# Mutating a minibinder against a DUF1877 family protein

The target is a DUF1877 family protein from Promicromonosporaceae.

Target sequence: MGMIHCEYARLAADDFDKARTDLTWALEHIDELAGEWTQVDLPAKEARYFSIGTVWGPLHTVLRVHGGMPVDPVHGGAALASTGGITPARYLGPEDVEKAAAFLVGTSFDILAPLAVADHVCDEDVCPDPAEHAAETDAALLAEAYGELAAFYGAAAEAGDAVVLMLN

Starting binder: PPLSPRQAFLRWYVRRRREFRAEIGGRRLSAKEWRRRFLAFVLAHSPENLPLVRRYFGLDDDD

Predicted starting complex, target first:
């Protein structure tokens, strides 16, 4: 069974406008951002790209159980134009990024943490072993990923950027 | 502050994924074949990261 990573790119307004009309350019530009991110150790609040890895699944579940998200910062938004076959990248425009940032920054992981432990007992179809993951290691990984996601969205919102969300 | 092990792993993973994509030259592979060849590529280049790769690819309990 393959694990999918969720990854994020910030696009300034001009780049976002182009990305919505030229998917090939968008994917090449985002790949360049990914390359830059792998070469320089920038924190999430300074980076234009980052990955939260496979913890996006459990994090997404916790946020959905908590509710109250005006937009889904983990894997929401609208599809970019697709030329076929593969699940397209998604995007949040600048207004939705501001809503996502306000929610993430305003919602402490301390409020979410009980949901990560209590609701991580899942059947075999969704999560093979969530209780073991949450008991010692995954809670710390979730907290770190949440903090990164909040910092990334906060910086994007301050800059007026859009965000592209990808399953890779 | 220095990167956590997770943060460092994710940067390494994305770097290796990009290198692997360049190596295969855009050839289309099934998801299973892609994963198999990527794991072989990782083992050839950075075997010390195998435990994290197995966790992130869901290879724990694959056998």
């Amino acid at each position: 069974m393959g694990m999918i990573h969720c990854e994020y790119a910030r696009l300034a307004a001009d780049d976002f406008d182009k990305a919505r009309t030229d998917l090939t350019w968008a994917l090449e530009h985002i790949d360049e951002l990914a390359g830059e991110w792998t070469q320089v150790d920038l924190p999430a609040k300074e980076a234009r790209y980052f990955s939260i890895g496979t913890v996006w699944g459990p994090l997404h579940t916790v946020l959905r159980v908590h509710g109250g998200m005006p937009v889904d910062p983990v894997h929401g938004g609208a599809a970019l134009a697709s030329t076929g076959g593969i699940t397209p990248a998604r995007y949040l425009g600048p207004e939705d990024v501001e809503k996502a940032a306000a929610f993430l920054v305003g919602t402490s992981f301390d409020i979410l943490a009980p949901l990560a432990v209590a609701d991580h007992v899942c059947d075999e179809d969704v999560c093979p072993d969530p209780a073991e993951h949450a008991a010692e290691t995954d809670a710390a990984l979730l907290a770190e990923a949440y903090g990164e996601l909040a910092a990334f969205y906060g910086a994007a919102a301050e800059a007026g950027d859009a965000v592209v969300l990808m399953l890779n | 502050p220095p990167l956590s092990p997770r943060q460092a792993f994710l940067r390494w993973y994305v770097r290796r994924r990009r290198e692997f994509r360049a190596e295969i030259g855009g050839r289309r592979l099934s998801a299973k074949e892609w994963r198999r060849r990527f794991l072989a590529f990782v083992l050839a280049h950075s075997p010390e990261n195998l435990p994290l790769v197995r966790r992130y690819f869901g290879l724990d309990d694959d056998d």

All structures here are computed, and their implications for binding are predictions that no experiment has checked.

## E23L

The binder's E23, in helix 1, makes no lasting contact with the target. What does a hydrophobic leucine do there?

Prediction: Modeled binding is essentially unchanged. L23 also stays clear of the target, which probably explains why the charge matters little. The starting design remains the incumbent, the best so far.

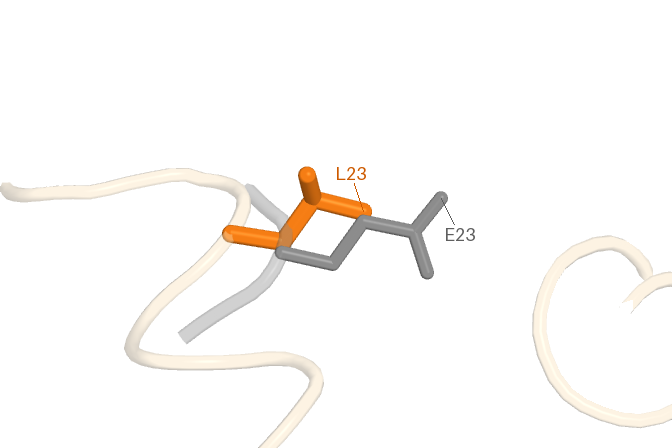
E23L has no target residue near enough to draw, in a color scheme where old side chains are gray, new ones orange and target residues blue. In every panel, a dashed line is a polar contact in that particular model; the text counts only contacts that most of the models share.

## R11E

In binder helix 1, R11 lies against the target's W37 and T38, forms a salt bridge with its D41 and hydrogen-bonds to its L42 backbone. What if glutamate reverses the charge?

Prediction: The mutation is predicted to diminish binding. E11 holds no stable contact, and the binder docks differently. The target's acidic D41 plausibly repels the new carboxylate.

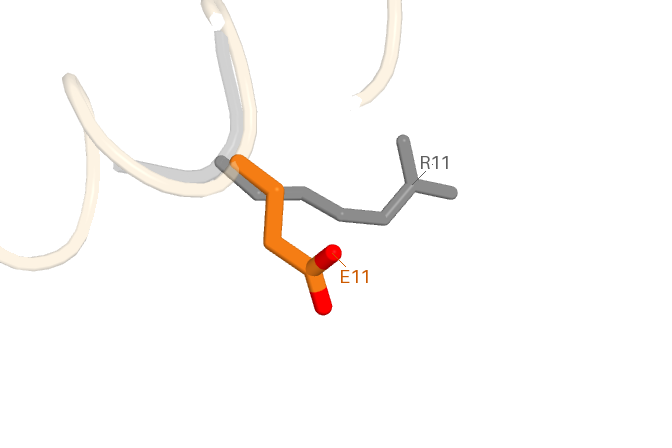
R11E, with the old binder superimposed on the new pose and no target residue within drawing range.

## F57T and D61P

The binder's F57, in helix 3, grazes target M1, G2 and M3, while its loop residue D61 has no regular partner. How do threonine and proline fare in their places?

Prediction: This mutant is expected to be a stronger binder and becomes the incumbent. T57 brushes target G2, M3, H5 and T54, and P61 remains off the interface. A smaller side chain may fit better, or proline may stiffen the tail, but this pairing cannot separate the two.

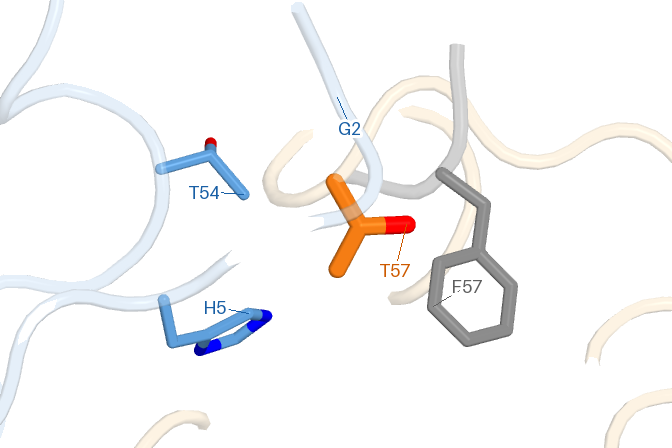
F57T near target G2, H5 and T54, with the old binder superimposed on the new pose.

## L3V and R6L

Binder loop residue L3 touches target D41. In helix 1, R6 forms salt bridges with target E144 and E148, rests against L141 and A145, and hydrogen-bonds to the I52 backbone. What follows from valine at 3 and leucine at 6?

Prediction: The predicted effect is neutral, so the incumbent stays. V3 still meets target D41, while L6 touches only E144. Binder Q7 trades its hydrogen bond to target E148 for one to the S51 backbone, and binder R11 gains one to the target's W37 backbone. These may offset the lost salt bridges.

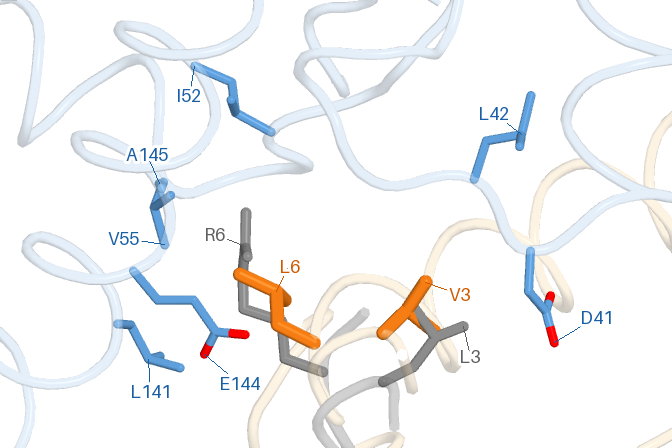
L3V and R6L among target D41, L42, I52, L141 and E144.

## R6F and T57F

Binder R6 pairs with target E144 and E148, and binder T57 skims target G2, M3, H5 and T54. What if both become phenylalanine?

Prediction: The mutant is less likely to bind, by the model. F6 contacts target V55, L141 and E144 without arginine's polar bonds, and F57 presses against target H5 and T54. Either mutation could be responsible.

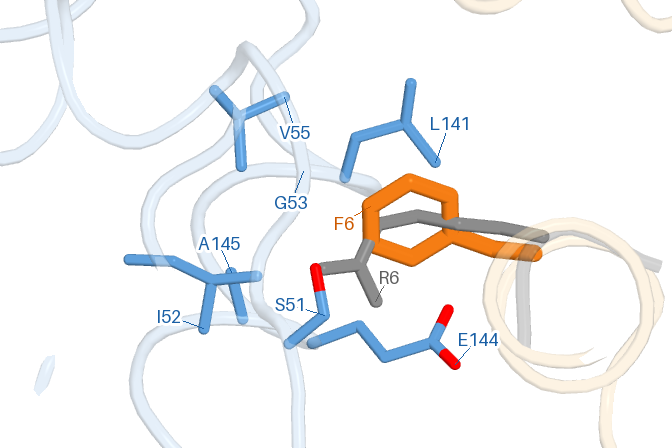
R6F beside target I52, V55, L141, E144 and A145.

## R15S and R21H

On binder helix 1, R15 leans on target T38 and hydrogen-bonds to its backbone, while R21 only just reaches target D31. How does the design respond to serine at 15 and histidine at 21?

Prediction: Predicted binding holds level, and neither mutation is kept. S15 still touches target T38 without the hydrogen bond, and H21 has no persistent partner. Both lost interactions appear dispensable.

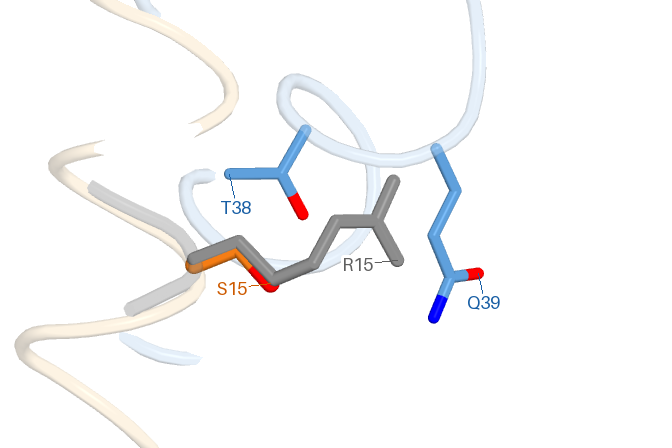
R15S next to target T38 and Q39.

## Y56T

Y56, in binder helix 3, makes a backbone hydrogen bond with target T54 and nestles against target L141. What happens with threonine instead?

Prediction: Predicted binding is weaker. T56 keeps neither contact, which suggests that the large ring both reaches the target's leucine and helps position the backbone.

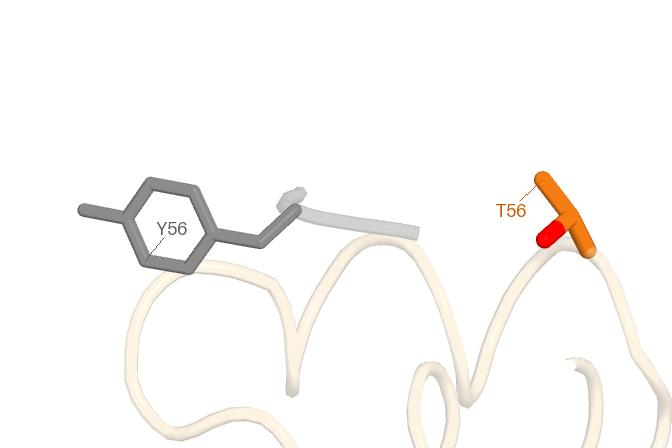
Y56T, with the old binder overlaid on the new pose and no target residue close enough to show.

## Y13R

The binder's Y13, in helix 1, sits against target H5. What does arginine do here?

Prediction: The predicted effect is negative. Yet R13 forms a salt bridge with target E7 and hydrogen bonds to H5 and the backbones of M3 and N168. Elsewhere, binder R6 and Q7 lose some packing. The contacts do not clearly explain the result, though stripping water from a charged group may cost more than the new bonds repay.

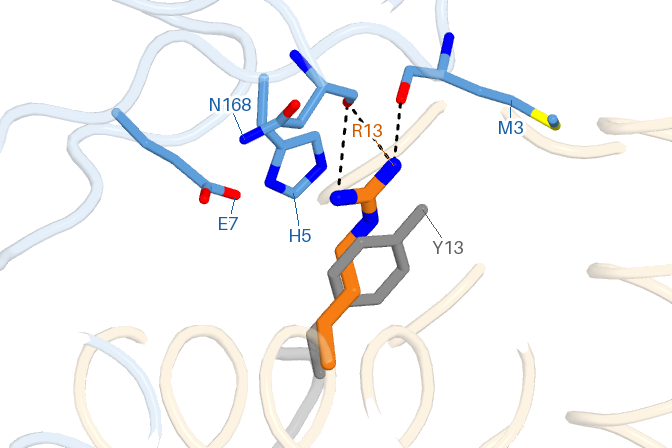
Y13R with target M3, H5, E7 and N168.

## R17K and R21N

Binder R17, in helix 1, forms a salt bridge with target E7 and touches N168, while binder R21 grazes target D31. How do lysine at 17 and asparagine at 21 compare?

Prediction: This mutant is expected to be a weaker binder. K17 scarcely reaches target E7 and N168, and N21 has no lasting contact. Since R21 was replaced earlier without evident cost, the lost salt bridge is the likelier cause. Lysine keeps the charge but lacks arginine's reach and broad hydrogen-bonding tip.

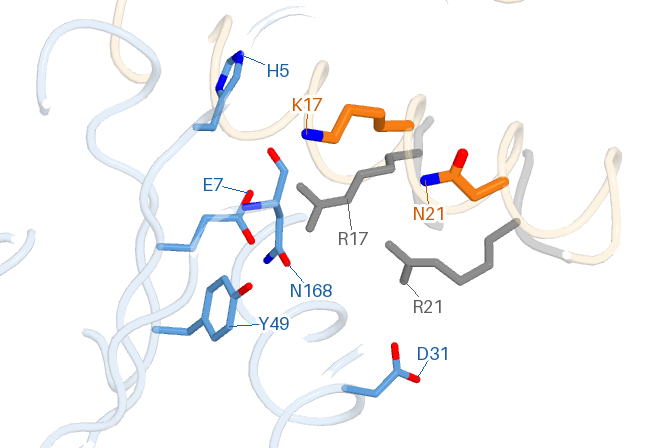
R17K and R21N with target H5, E7, D31, Y49 and N168.

## V53I

V53, in binder helix 3, has no consistent contact with the target. What comes of isoleucine, one carbon larger?

Prediction: The mutation is predicted to boost binding, and joins F57T and D61P in the new incumbent. I53 is also off the interface, so contacts offer no explanation. It might improve the binder's internal packing and steady helix 3.

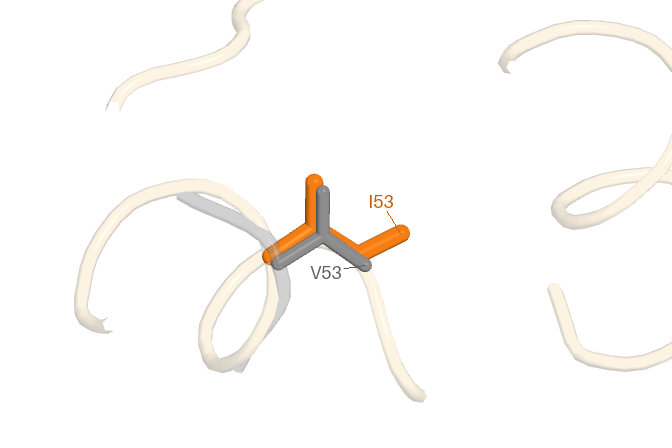
V53I, with no target residue near enough to appear.

## T57F

In this incumbent, binder T57 lightly touches target G2, H5 and T54. What does restoring the original phenylalanine do on its own?

Prediction: Predicted binding is far weaker. F57 lies against target M3 and H5, so closer contact brings no benefit, perhaps because the ring crowds this spot. This single mutation shows that the model prefers threonine here.

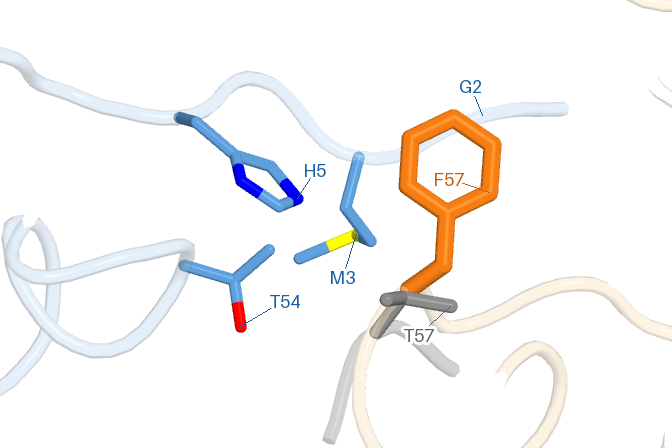
T57F beside target G2, M3, H5 and T54.

## P2T and T57F

P2, in the binder's opening loop, has no regular target partner, while T57 skims target G2, H5 and T54. What if threonine at 2 accompanies phenylalanine at 57?

Prediction: The mutant is much less likely to bind, by the model. T2 finds no partner either, and F57 again meets target M3 and H5. T57F alone probably accounts for the loss.

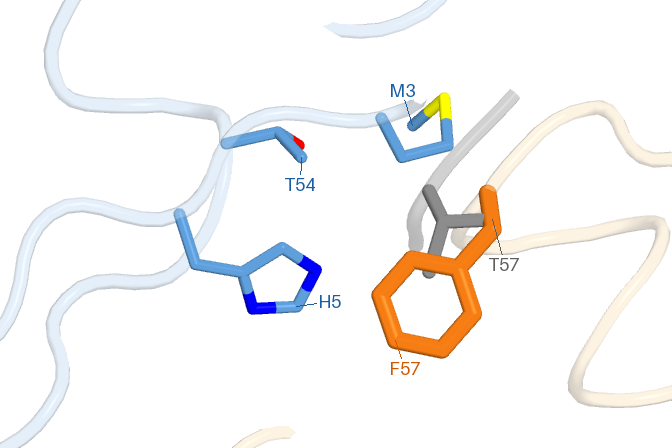
T57F in the double mutant, near target M3, H5 and T54.

## L52F and Y56S

In binder helix 3, L52 lies off the interface and Y56 engages target T54 and L141. How does phenylalanine at 52 fare with serine at 56?

Prediction: The predicted effect is strongly negative. F52 makes no stable contact, and S56 merely brushes target M3, T54 and E132. Given Y56T, the missing tyrosine is the main suspect, although L52F could contribute.

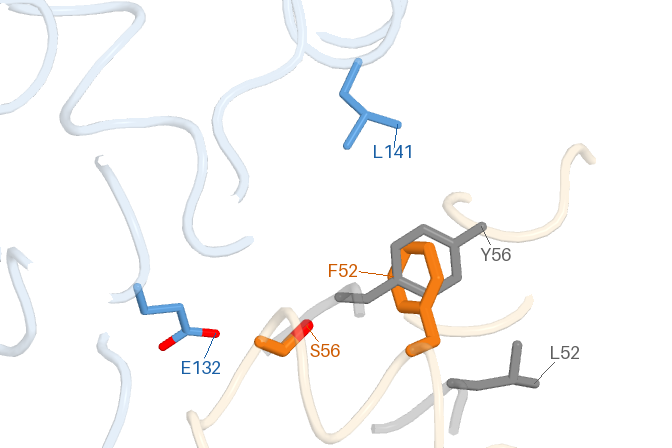
Y56S and L52F with target E132 and L141.

## W12F and T57F

The binder's W12, in helix 1, has no sustained target contact, and its T57 grazes target G2, H5 and T54. What results from phenylalanine at both?

Prediction: This mutant is expected to be a much weaker binder. F12 stays off the interface, while F57 rests on target M3. The outcome resembles T57F alone, leaving the effect of W12F unclear.

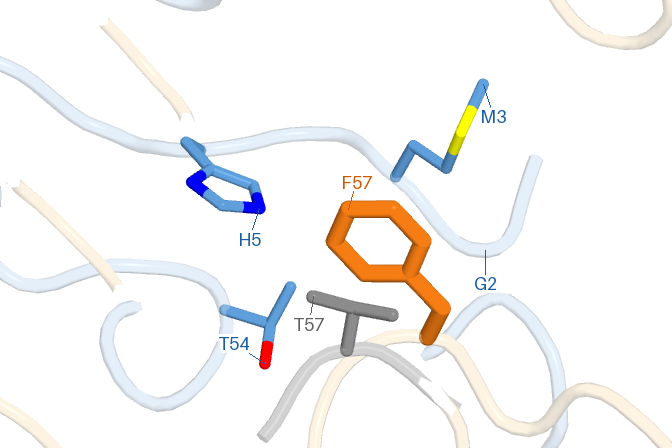
T57F in this pairing, alongside target G2, M3, H5 and T54.

## Y56S

What if serine replaces binder Y56, the partner of target T54 and L141, with no other mutation?

Prediction: The mutation is predicted to diminish binding sharply. S56 loses both contacts and makes a backbone hydrogen bond with target H5 instead. The large loss therefore needs no help from L52F. Like threonine, serine seems too small to stand in for the ring.

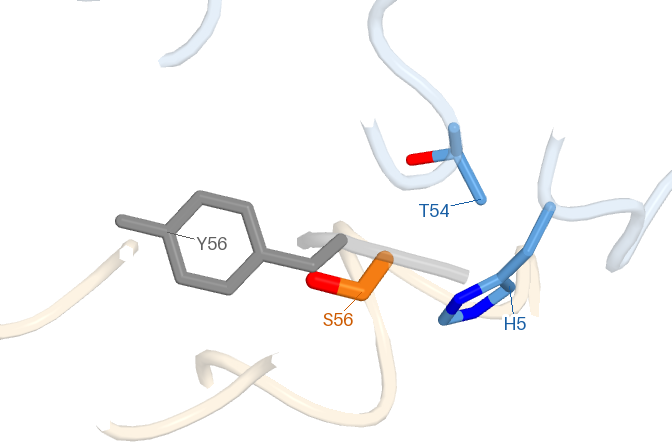
Y56S near target H5 and T54, with the old binder overlaid on the new pose.

## R6H

Binder R6 contacts target I52, L141 and A145 and pairs with E144 and E148. How does the shorter, mostly uncharged histidine do?

Prediction: The mutant is about as likely to bind, by the model, and the incumbent stands. H6 touches target L141 and hydrogen-bonds to E144. As with leucine, the salt bridges here look replaceable.

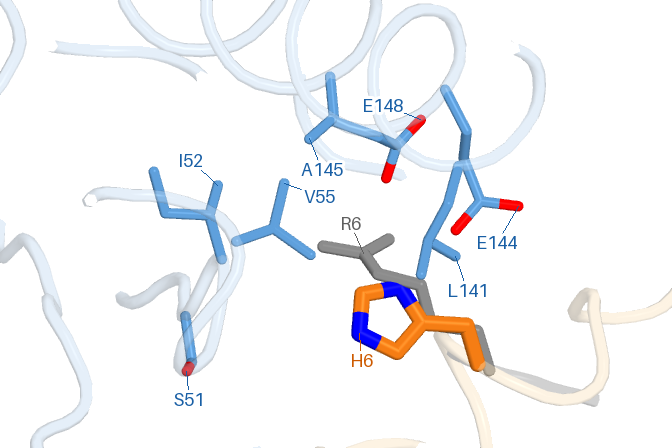
R6H among target I52, L141, E144, A145 and E148.

## R11W

Binder R11 spans target W37, T38, D41 and L42. What happens when tryptophan takes its place?

Prediction: Predicted binding is much weaker. The model cannot place the binder reliably, so no new contacts can be assigned. Together with R11E, this suggests that the site favors a long, flexible, positive side chain able to pair with target D41.

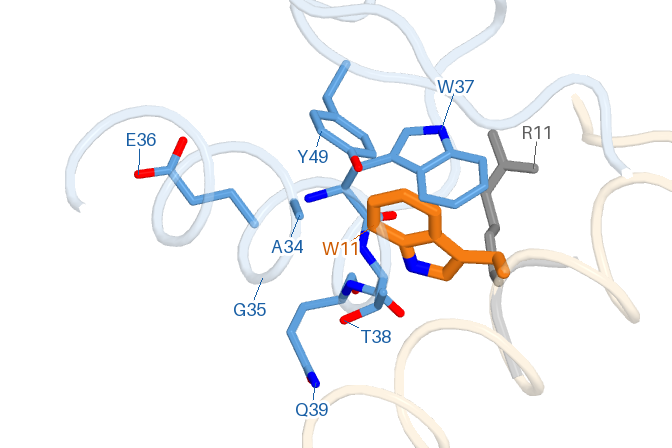
R11W, with the mutant superimposed on the earlier design's pose, near target A34, W37, T38 and Y49.

## What this target wants from a binder

The best design carries V53I, F57T and D61P. It is expected to be a far stronger binder than the starting design, and its interface is modeled with confidence.

Final binder: PPLSPRQAFLRWYVRRRREFRAEIGGRRLSAKEWRRRFLAFVLAHSPENLPLIRRYTGLDPDD

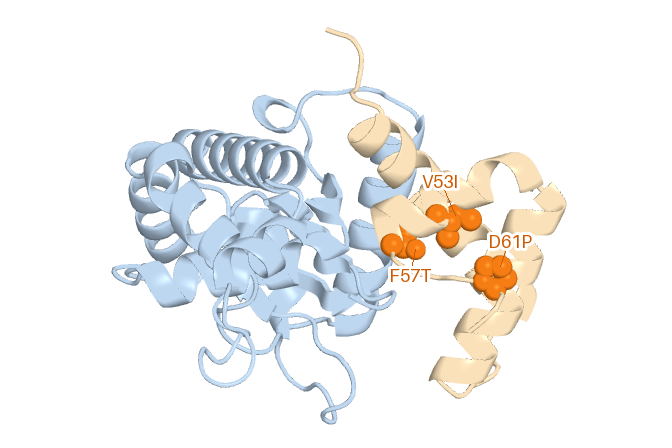
The final complex, with the target pale blue, the binder pale orange and the side chains changed by V53I, F57T and D61P as orange spheres.

On binder helix 1, which supplies most of the interface, the predictions favor arginine at 11, facing target W37, T38 and D41, and probably arginine at 17, facing target E7. At 13 they prefer tyrosine to arginine against target H5. Binder positions 6, 15 and 23, and probably 3 and 21, are more forgiving.

On helix 3, they favor tyrosine at 56 against target T54 and L141, a small threonine at 57, and isoleucine at 53, off the interface. Proline at 61 is carried along, but its own contribution is untested.

The choices to avoid, by the model, are glutamate or tryptophan at 11, a small polar residue at 56 and phenylalanine at 57. Extra contacts alone are a poor guide: Y13R and T57F both add them, and both weaken predicted binding.